# Pairing a minibinder with an exposed strand of a DUF6314 protein

An exposed β-strand poses a particular chemical problem. Its backbone offers hydrogen bonds that water can also satisfy, so a partner has to line up with them while accommodating the side chains on either face. The target here, a DUF6314 domain-containing protein from Alphaproteobacteria, presented a leucine-rich C-terminal strand beside aromatic and basic residues. All structures and outcomes below were computed, with scoring at the interface, and none was measured.

Target sequence: MLTNYMKKKQLLLAKTTFQGAFYFTRFVTNPKIIMTGSAVFSTTCRDVSYKENGFYTLNGKKQTCYQHQTFLFTQDSIIIINSKGETLHTFNIADDNTDLKDTHICKHDRYAIDINIQSNNDFTISYRVNGPKKKYNITTRYRRLKKDHVINLLLLTEN

Starting minibinder, 92 residues: DGSHLNVELRIKNGYVTAYVSRLDEPDKVIEKPAKMDKNRVKFDIKLPNGKDLYIDLHIYPDPDKGDGKSKVADVDIELDGQIFSFPQILLN

Folding the sequences together gives this model.
């Protein structure tokens, strides 16, 4: 009974958080990449469409990227699905653990993802890969946009 | 109700020039040069709609590299009380 209440509370927190527009900063280690951009969560009857547009500079040249994902909420889980319909992550909210974490092993590499919701306006998704020949992290911090501003930044060094 | 802006910062010999334009009017560019002070420069740019765009650029040694040559920049852009942070942009 108390455990079921905590599951409902965590799922409601996630549903209320994953709505509307966010500014994000993404840190990738190895190779080091700092990306910024905007992301929009759009709710439908059954799922949440997630679209992001990101920018970073590589060798003085602006690079852009786009991602589209679907967040599916079940009775006790959050499932992230790519644009091809393939499951990327599953966050099971168990009776004794309401953390938004998913870990799996593929061959000899450990893949871990964690969503930390600091507030309805501020959350972080961390992705960590550790293995014999792979080690990198991707950390994305999201902050809710109060107005629909878009800032495209390009920073260049000239000789 | 939102502003959609391109912001380009060009760093050359202790100076930084900011080029600001609207995404839908890329040919109408506001250009503002400034001299860096201790690897930092701030811009206060009046947009055509009357709003102020604040830009704060800070360059420092890359904390993940120990080679003494690698540098990164933090850029904070403020508009309508919202801060857009672009940390640790690789230079060079």
């Amino acid at each position: 009974m108390l455990t079921n209440y905590m599951k409902k509370k965590q799922l409601l927190l996630a549903k209320t958080t994953f709505q509307g527009a966010f500014y994000f900063t993404r840190f990738v280690t190895n190779p080091k990449i700092i990306m910024t951009g905007s992301a929009v969560f759009s709710t439908t009857c059954r799922d949440v469409s997630y679209k992001e547009n990101g920018f970073y500079t590589l060798n003085g040249k602006k690079q852009t990227c786009y991602q589209h994902q679907t967040f599916l909420f079940t009775q006790d889980s959050i499932i992230i699905i790519n644009s091809k319909g393939e499951t990327l992550h599953t966050f099971n909210i168990a009776d004794d653990n309401t953390d938004l974490k998913d870990t799996h092993i593929c061959k000899h590499d450990r893949y871990a993802i964690d969503i930390n919701i600091q507030s309805n306006n501020d959350f972080t998704i961390s992705y960590r890969v550790n293995g014999p020949k792979k080690k990198y992290n991707i950390t994305t911090r999201y902050r809710r946009l109060k107005k629909d501003h878009v800032i495209n930044l390009l920073l260049l060094t000239e000789n | 109700d939102g502003s959609h802006l391109n912001v380009e910062l060009r760093i050359k010999n202790g100076y930084v020039t900011a080029y600001v334009s609207r995404l839908d009017e890329p040919d109408k560019v506001i250009e503002k040069p400034a001299k860096m002070d201790k690897n930092r420069v701030k811009f206060d740019i009046k947009l055509p709609n009357g709003k102020d765009l604040y830009i704060d650029l800070h360059i420092y040694p890359d904390p993940d590299k120990g080679d003494g040559k690698s540098k990164v920049a933090d850029v904070d852009i403020e508009l309508d009380g919202q801060i857009f942070s672009f940390p640790q942009i690789l230079l060079n």

In the starting model, the binder's first strand paired with the target's H149 to E158 stretch. Its sixth and seventh strands and C-terminal loop covered neighboring hydrophobic side chains. Each variant was built on the working design, the best so far, and compared with it.

## The paired strand and its neighbors

The first variant was L5S. The binder's L5 made backbone hydrogen bonds with target V150 and N152 and rested against I151. The variant scored below the starting design and was dropped. No reliable pose emerged, though losing leucine's hydrophobic contact is a plausible cause.

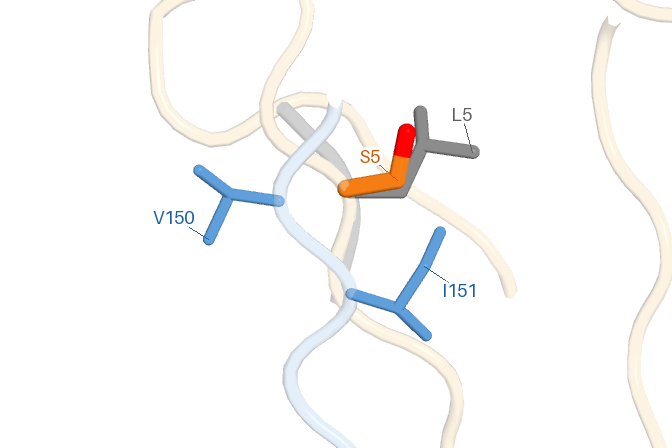
L5S overlaid on the earlier pose near target V150 and I151, with the old side chain gray, the new one orange and target residues blue. These views use one predicted model apiece and draw its polar contacts as dashes; some don't hold up in repeat predictions, and the text doesn't count them.

Next came L79M+S85E+I89L. The binder's L79, in the sixth strand, touched target H149. S85, in the seventh, made a backbone hydrogen bond to target Y23, and I89, in the final loop, lay against L155. The combination was superior by the score and became the working design.

M79 now also reached target I151, E85 added a salt bridge to R143, and L89 covered both L153 and L155. Wider hydrophobic coverage and the charge pair may both have helped, but their contributions could not be separated. Meanwhile, the binder's L5 lost contact with target I151.

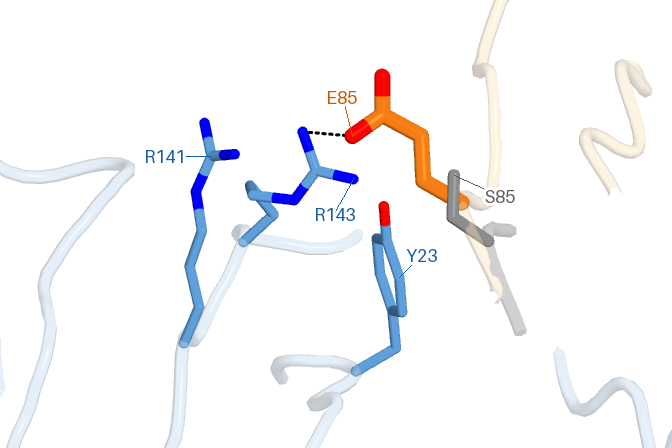
S85E with target Y23, R141 and R143.

L5K replaced a leucine whose contacts were now backbone hydrogen bonds to target V150 and N152. It was predicted to be harmful and was not kept. The binder adopted a different pose, with K5 paired against target L155. A long, charged side chain may have fitted poorly in the original alignment.

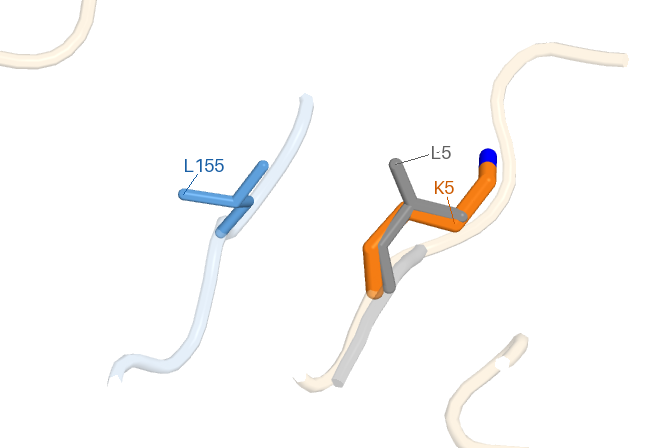
L5K beside target L155, with the old binder superimposed on the new pose.

N6Q+L9K+G81N changed two strand positions and a loop. The binder's N6 hydrogen-bonded to target N152, L9 touched L153 while pairing with the backbone of L154 and L156, and G81 made a backbone hydrogen bond to K146. This variant scored far below the working design and was discarded, with no dependable pose. Lysine among leucines could be costly, as could losing glycine's flexibility, but neither was tested alone.

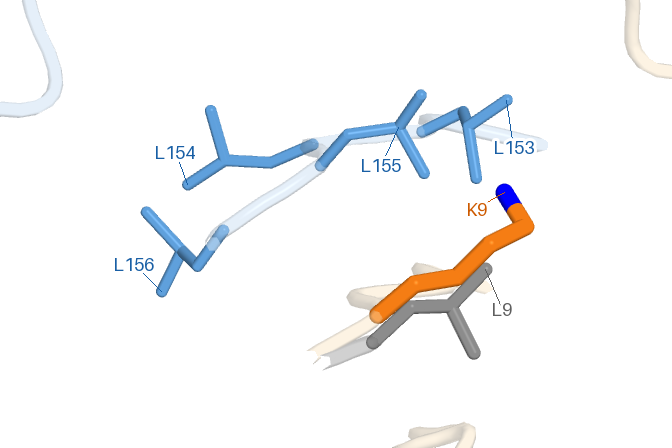
L9K alongside target L153, L154, L155 and L156.

L5S was then tried on the working design, where L5 still paired with target V150 and N152. It scored above that design and was carried forward. Serine preserved the backbone bonds, and the binder's V7 gained contact with target I151.

The same substitution had thus given opposite results. With M79 covering target I151, leucine's bulk had probably become dispensable, leaving room for a small polar residue, though not for lysine. A substitution can be worth retesting once its surroundings change.

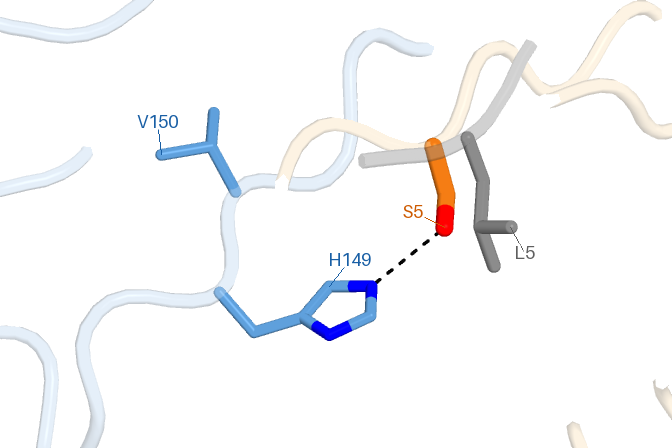
L5S next to target H149 and V150.

## The seventh strand and the C-terminus

F84M replaced a binder ring nestled among target Y23, L145 and I151. The variant was inferior by the score, so F84 stayed. Methionine touched the same residues, while the salt bridge from binder D80 to target K147 disappeared. A flexible chain probably filled this space less well than a flat, rigid ring.

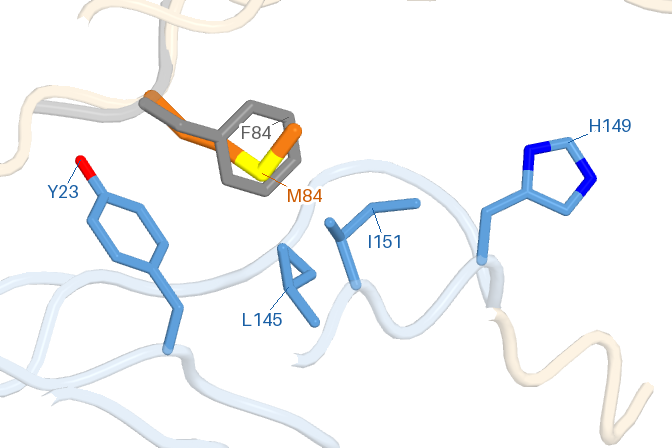
F84M among target Y23, L145, H149 and I151.

N92G removed the binder's last side chain, which only grazed target T57 and T157. It was predicted to be harmful and was set aside. Glycine retained a faint contact with T157, and binder V7 lost target I151 while other contacts appeared. These shifts offered no clear explanation.

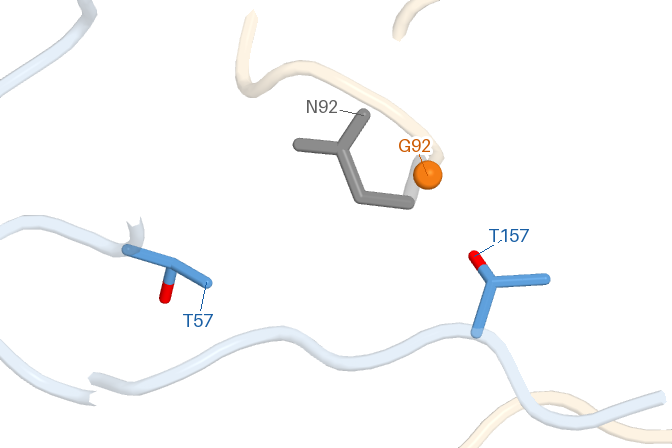
N92G near target T57 and T157.

E85D shortened the binder's glutamate, which formed a salt bridge with target R143 and backbone hydrogen bonds to Y23 and R143. The variant scored far below the working design and was rejected. Aspartate kept the salt bridge, but its backbone now bonded to target Y23 and T25. The shorter reach may have pulled the strand into a less favorable position, although the contacts alone did not account for so large a drop.

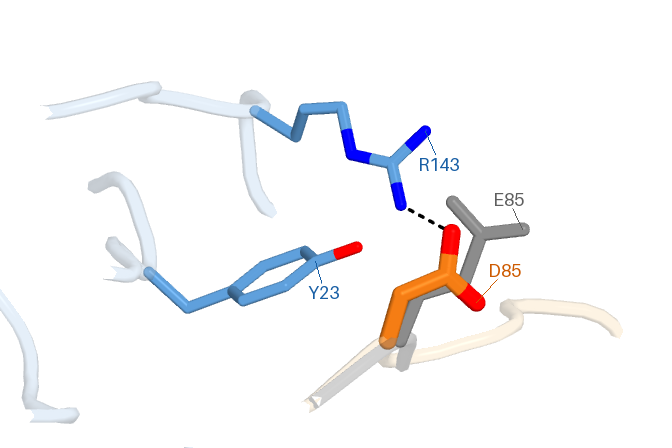
E85D with target Y23 and R143.

## Positions along both contact strands

L9P altered the binder leucine that lay on target L153 and paired with L154 and L156. It was far inferior by the score and was not retained. The model yielded no trustworthy pose. Proline lacks an amide hydrogen and restricts the backbone, so it probably interrupted the strand pairing.

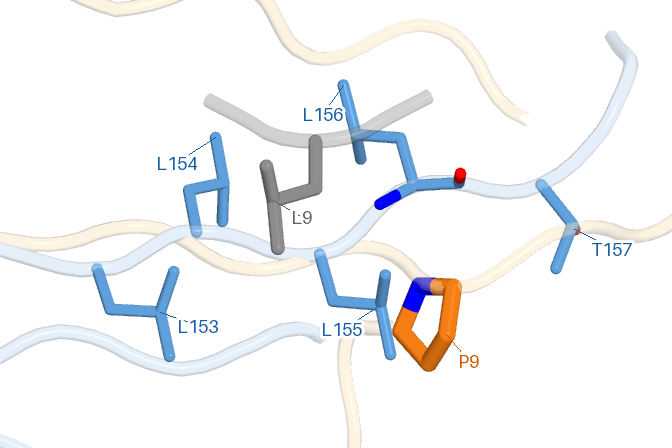
L9P overlaid on the earlier pose, beside target L153 through T157.

E85Y put an aromatic ring in place of the binder's charged partner for target R143. It was predicted to be very harmful, and E85 remained. Tyrosine kept the backbone bond to target Y23 and leaned on R143 without a salt bridge. Together with E85D, this suggested that the position benefited from both negative charge and glutamate's length.

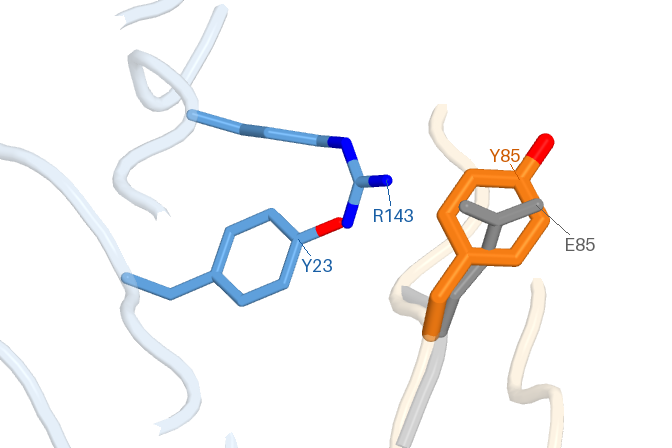
E85Y with target Y23 and R143.

L9F enlarged the binder side chain over target L153, at the position paired with L154 and L156. The variant scored far below the working design and was dropped. F9 touched target L153 and L156, but its backbone partners shifted to L155 and T157. The binder's V7, I11 and I77 each lost a hydrophobic contact. The ring apparently did not fit the original strand alignment, so being hydrophobic was not enough.

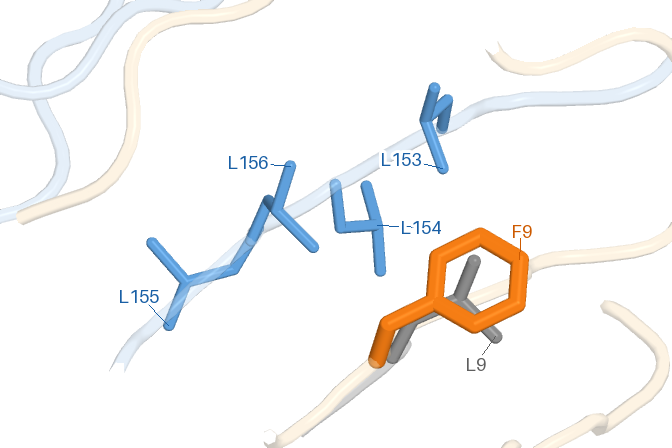
L9F against target L153, L154, L155 and L156.

In N6H+E8K+N92H, the binder's N6 had hydrogen-bonded to target N152, E8 had rested on L156, and N92 had brushed T57 and T157. The combination was far inferior by the score and was discarded. No pose was predicted with confidence. Reversing a charge beside a lysine-rich target might have contributed, but the responsible substitution could not be identified.

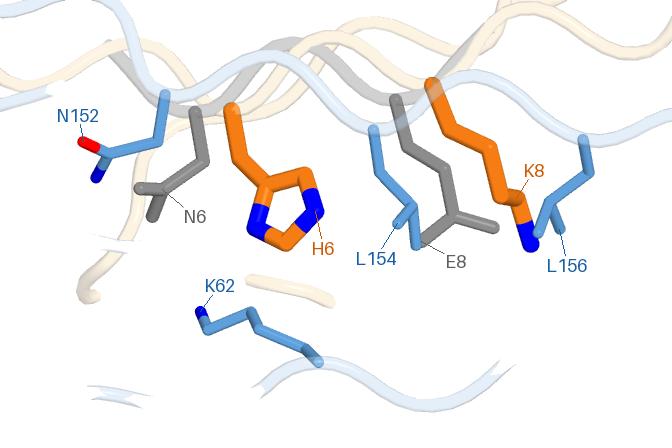
E8K and N6H near target K62, N152, L154 and L156.

F84A removed the binder ring that contacted target Y23, L145 and I151. It was predicted to be very harmful, and the working design stood. The variant had no well-defined pose. Alanine fared worse than methionine had, consistent with a site that needed hydrophobic bulk and preferred a ring.

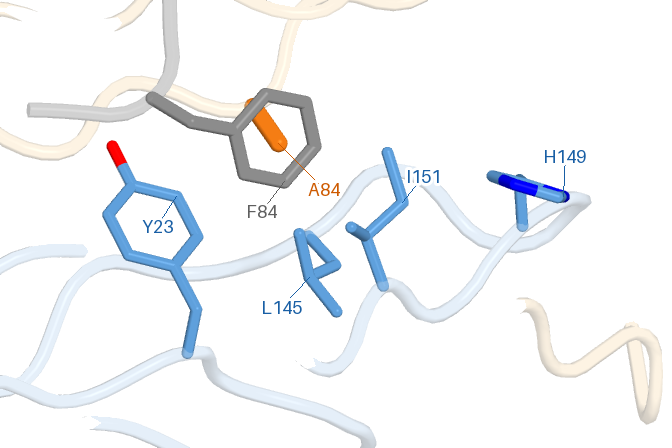
F84A among target Y23, L145, H149 and I151.

## The binder's loops

G2L added a side chain near the binder's N-terminus, where glycine had no consistent target contact. It scored far above the working design and replaced it. L2 settled against target A21, V40, L145 and D148. Binder H4 also gained a hydrogen bond to target N152, although D80 lost its salt bridge to K147. Leucine probably covered an unused, largely hydrophobic patch and anchored the end of the paired strand.

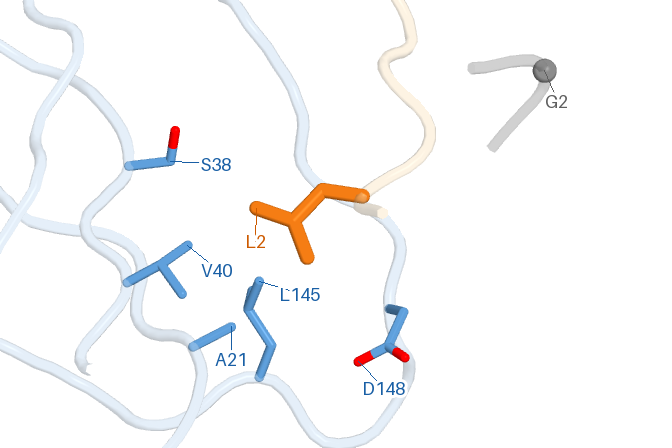
G2L near target A21, S38, V40, L145 and D148, with the old binder superimposed on the new pose.

M36L changed a binder loop residue with no stable target contact. It was predicted to be harmless, scoring about level with the working design, and was not adopted. Leucine likewise stayed clear of the target, which probably explained the indifference.

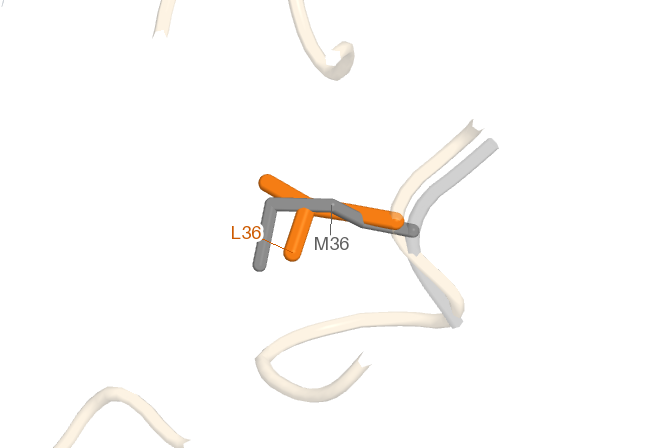
M36L, with no target residue close enough to be drawn.

## The complete interface

The best design carried G2L+L5S+L79M+S85E+I89L. It scored far above the start, and its interface was predicted with confidence.

Final sequence: DLSHSNVELRIKNGYVTAYVSRLDEPDKVIEKPAKMDKNRVKFDIKLPNGKDLYIDLHIYPDPDKGDGKSKVADVDIEMDGQIFEFPQLLLN

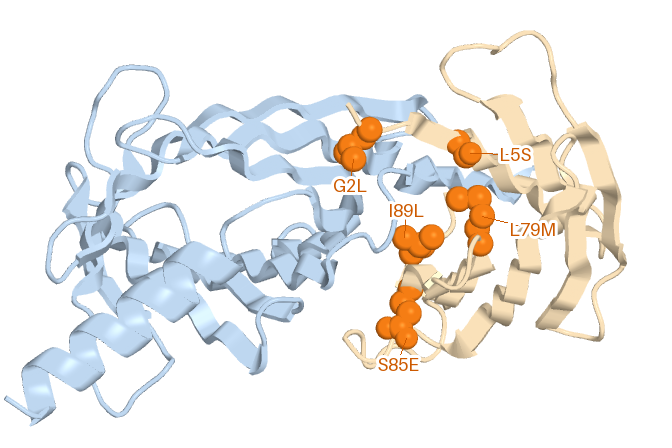
The final complex, with the target pale blue, the binder pale orange and side chains that differ from the start as orange spheres.

The predictions favored a binder strand, from S3 to I11, held in register with the target's C-terminal strand. Leucine suited binder position 9, whereas proline, phenylalanine and a combination containing lysine did poorly. A leucine at position 2 anchored the strand near target A21, V40 and L145. Serine was preferred at position 5, where it hydrogen-bonded to target H149 in the final model, but only once the design carried L79M+S85E+I89L.

Beside that strand, the models favored hydrophobic cover for target I151, L153 and L155, supplied in part by binder V7, M79, F86 and L89. They preferred phenylalanine at binder position 84, against target Y23, and glutamate at 85, opposite target R143. The changes they disfavored most were those that appeared to disrupt the strand pairing, strip the bulk from position 84, or shorten or neutralize the acid at 85.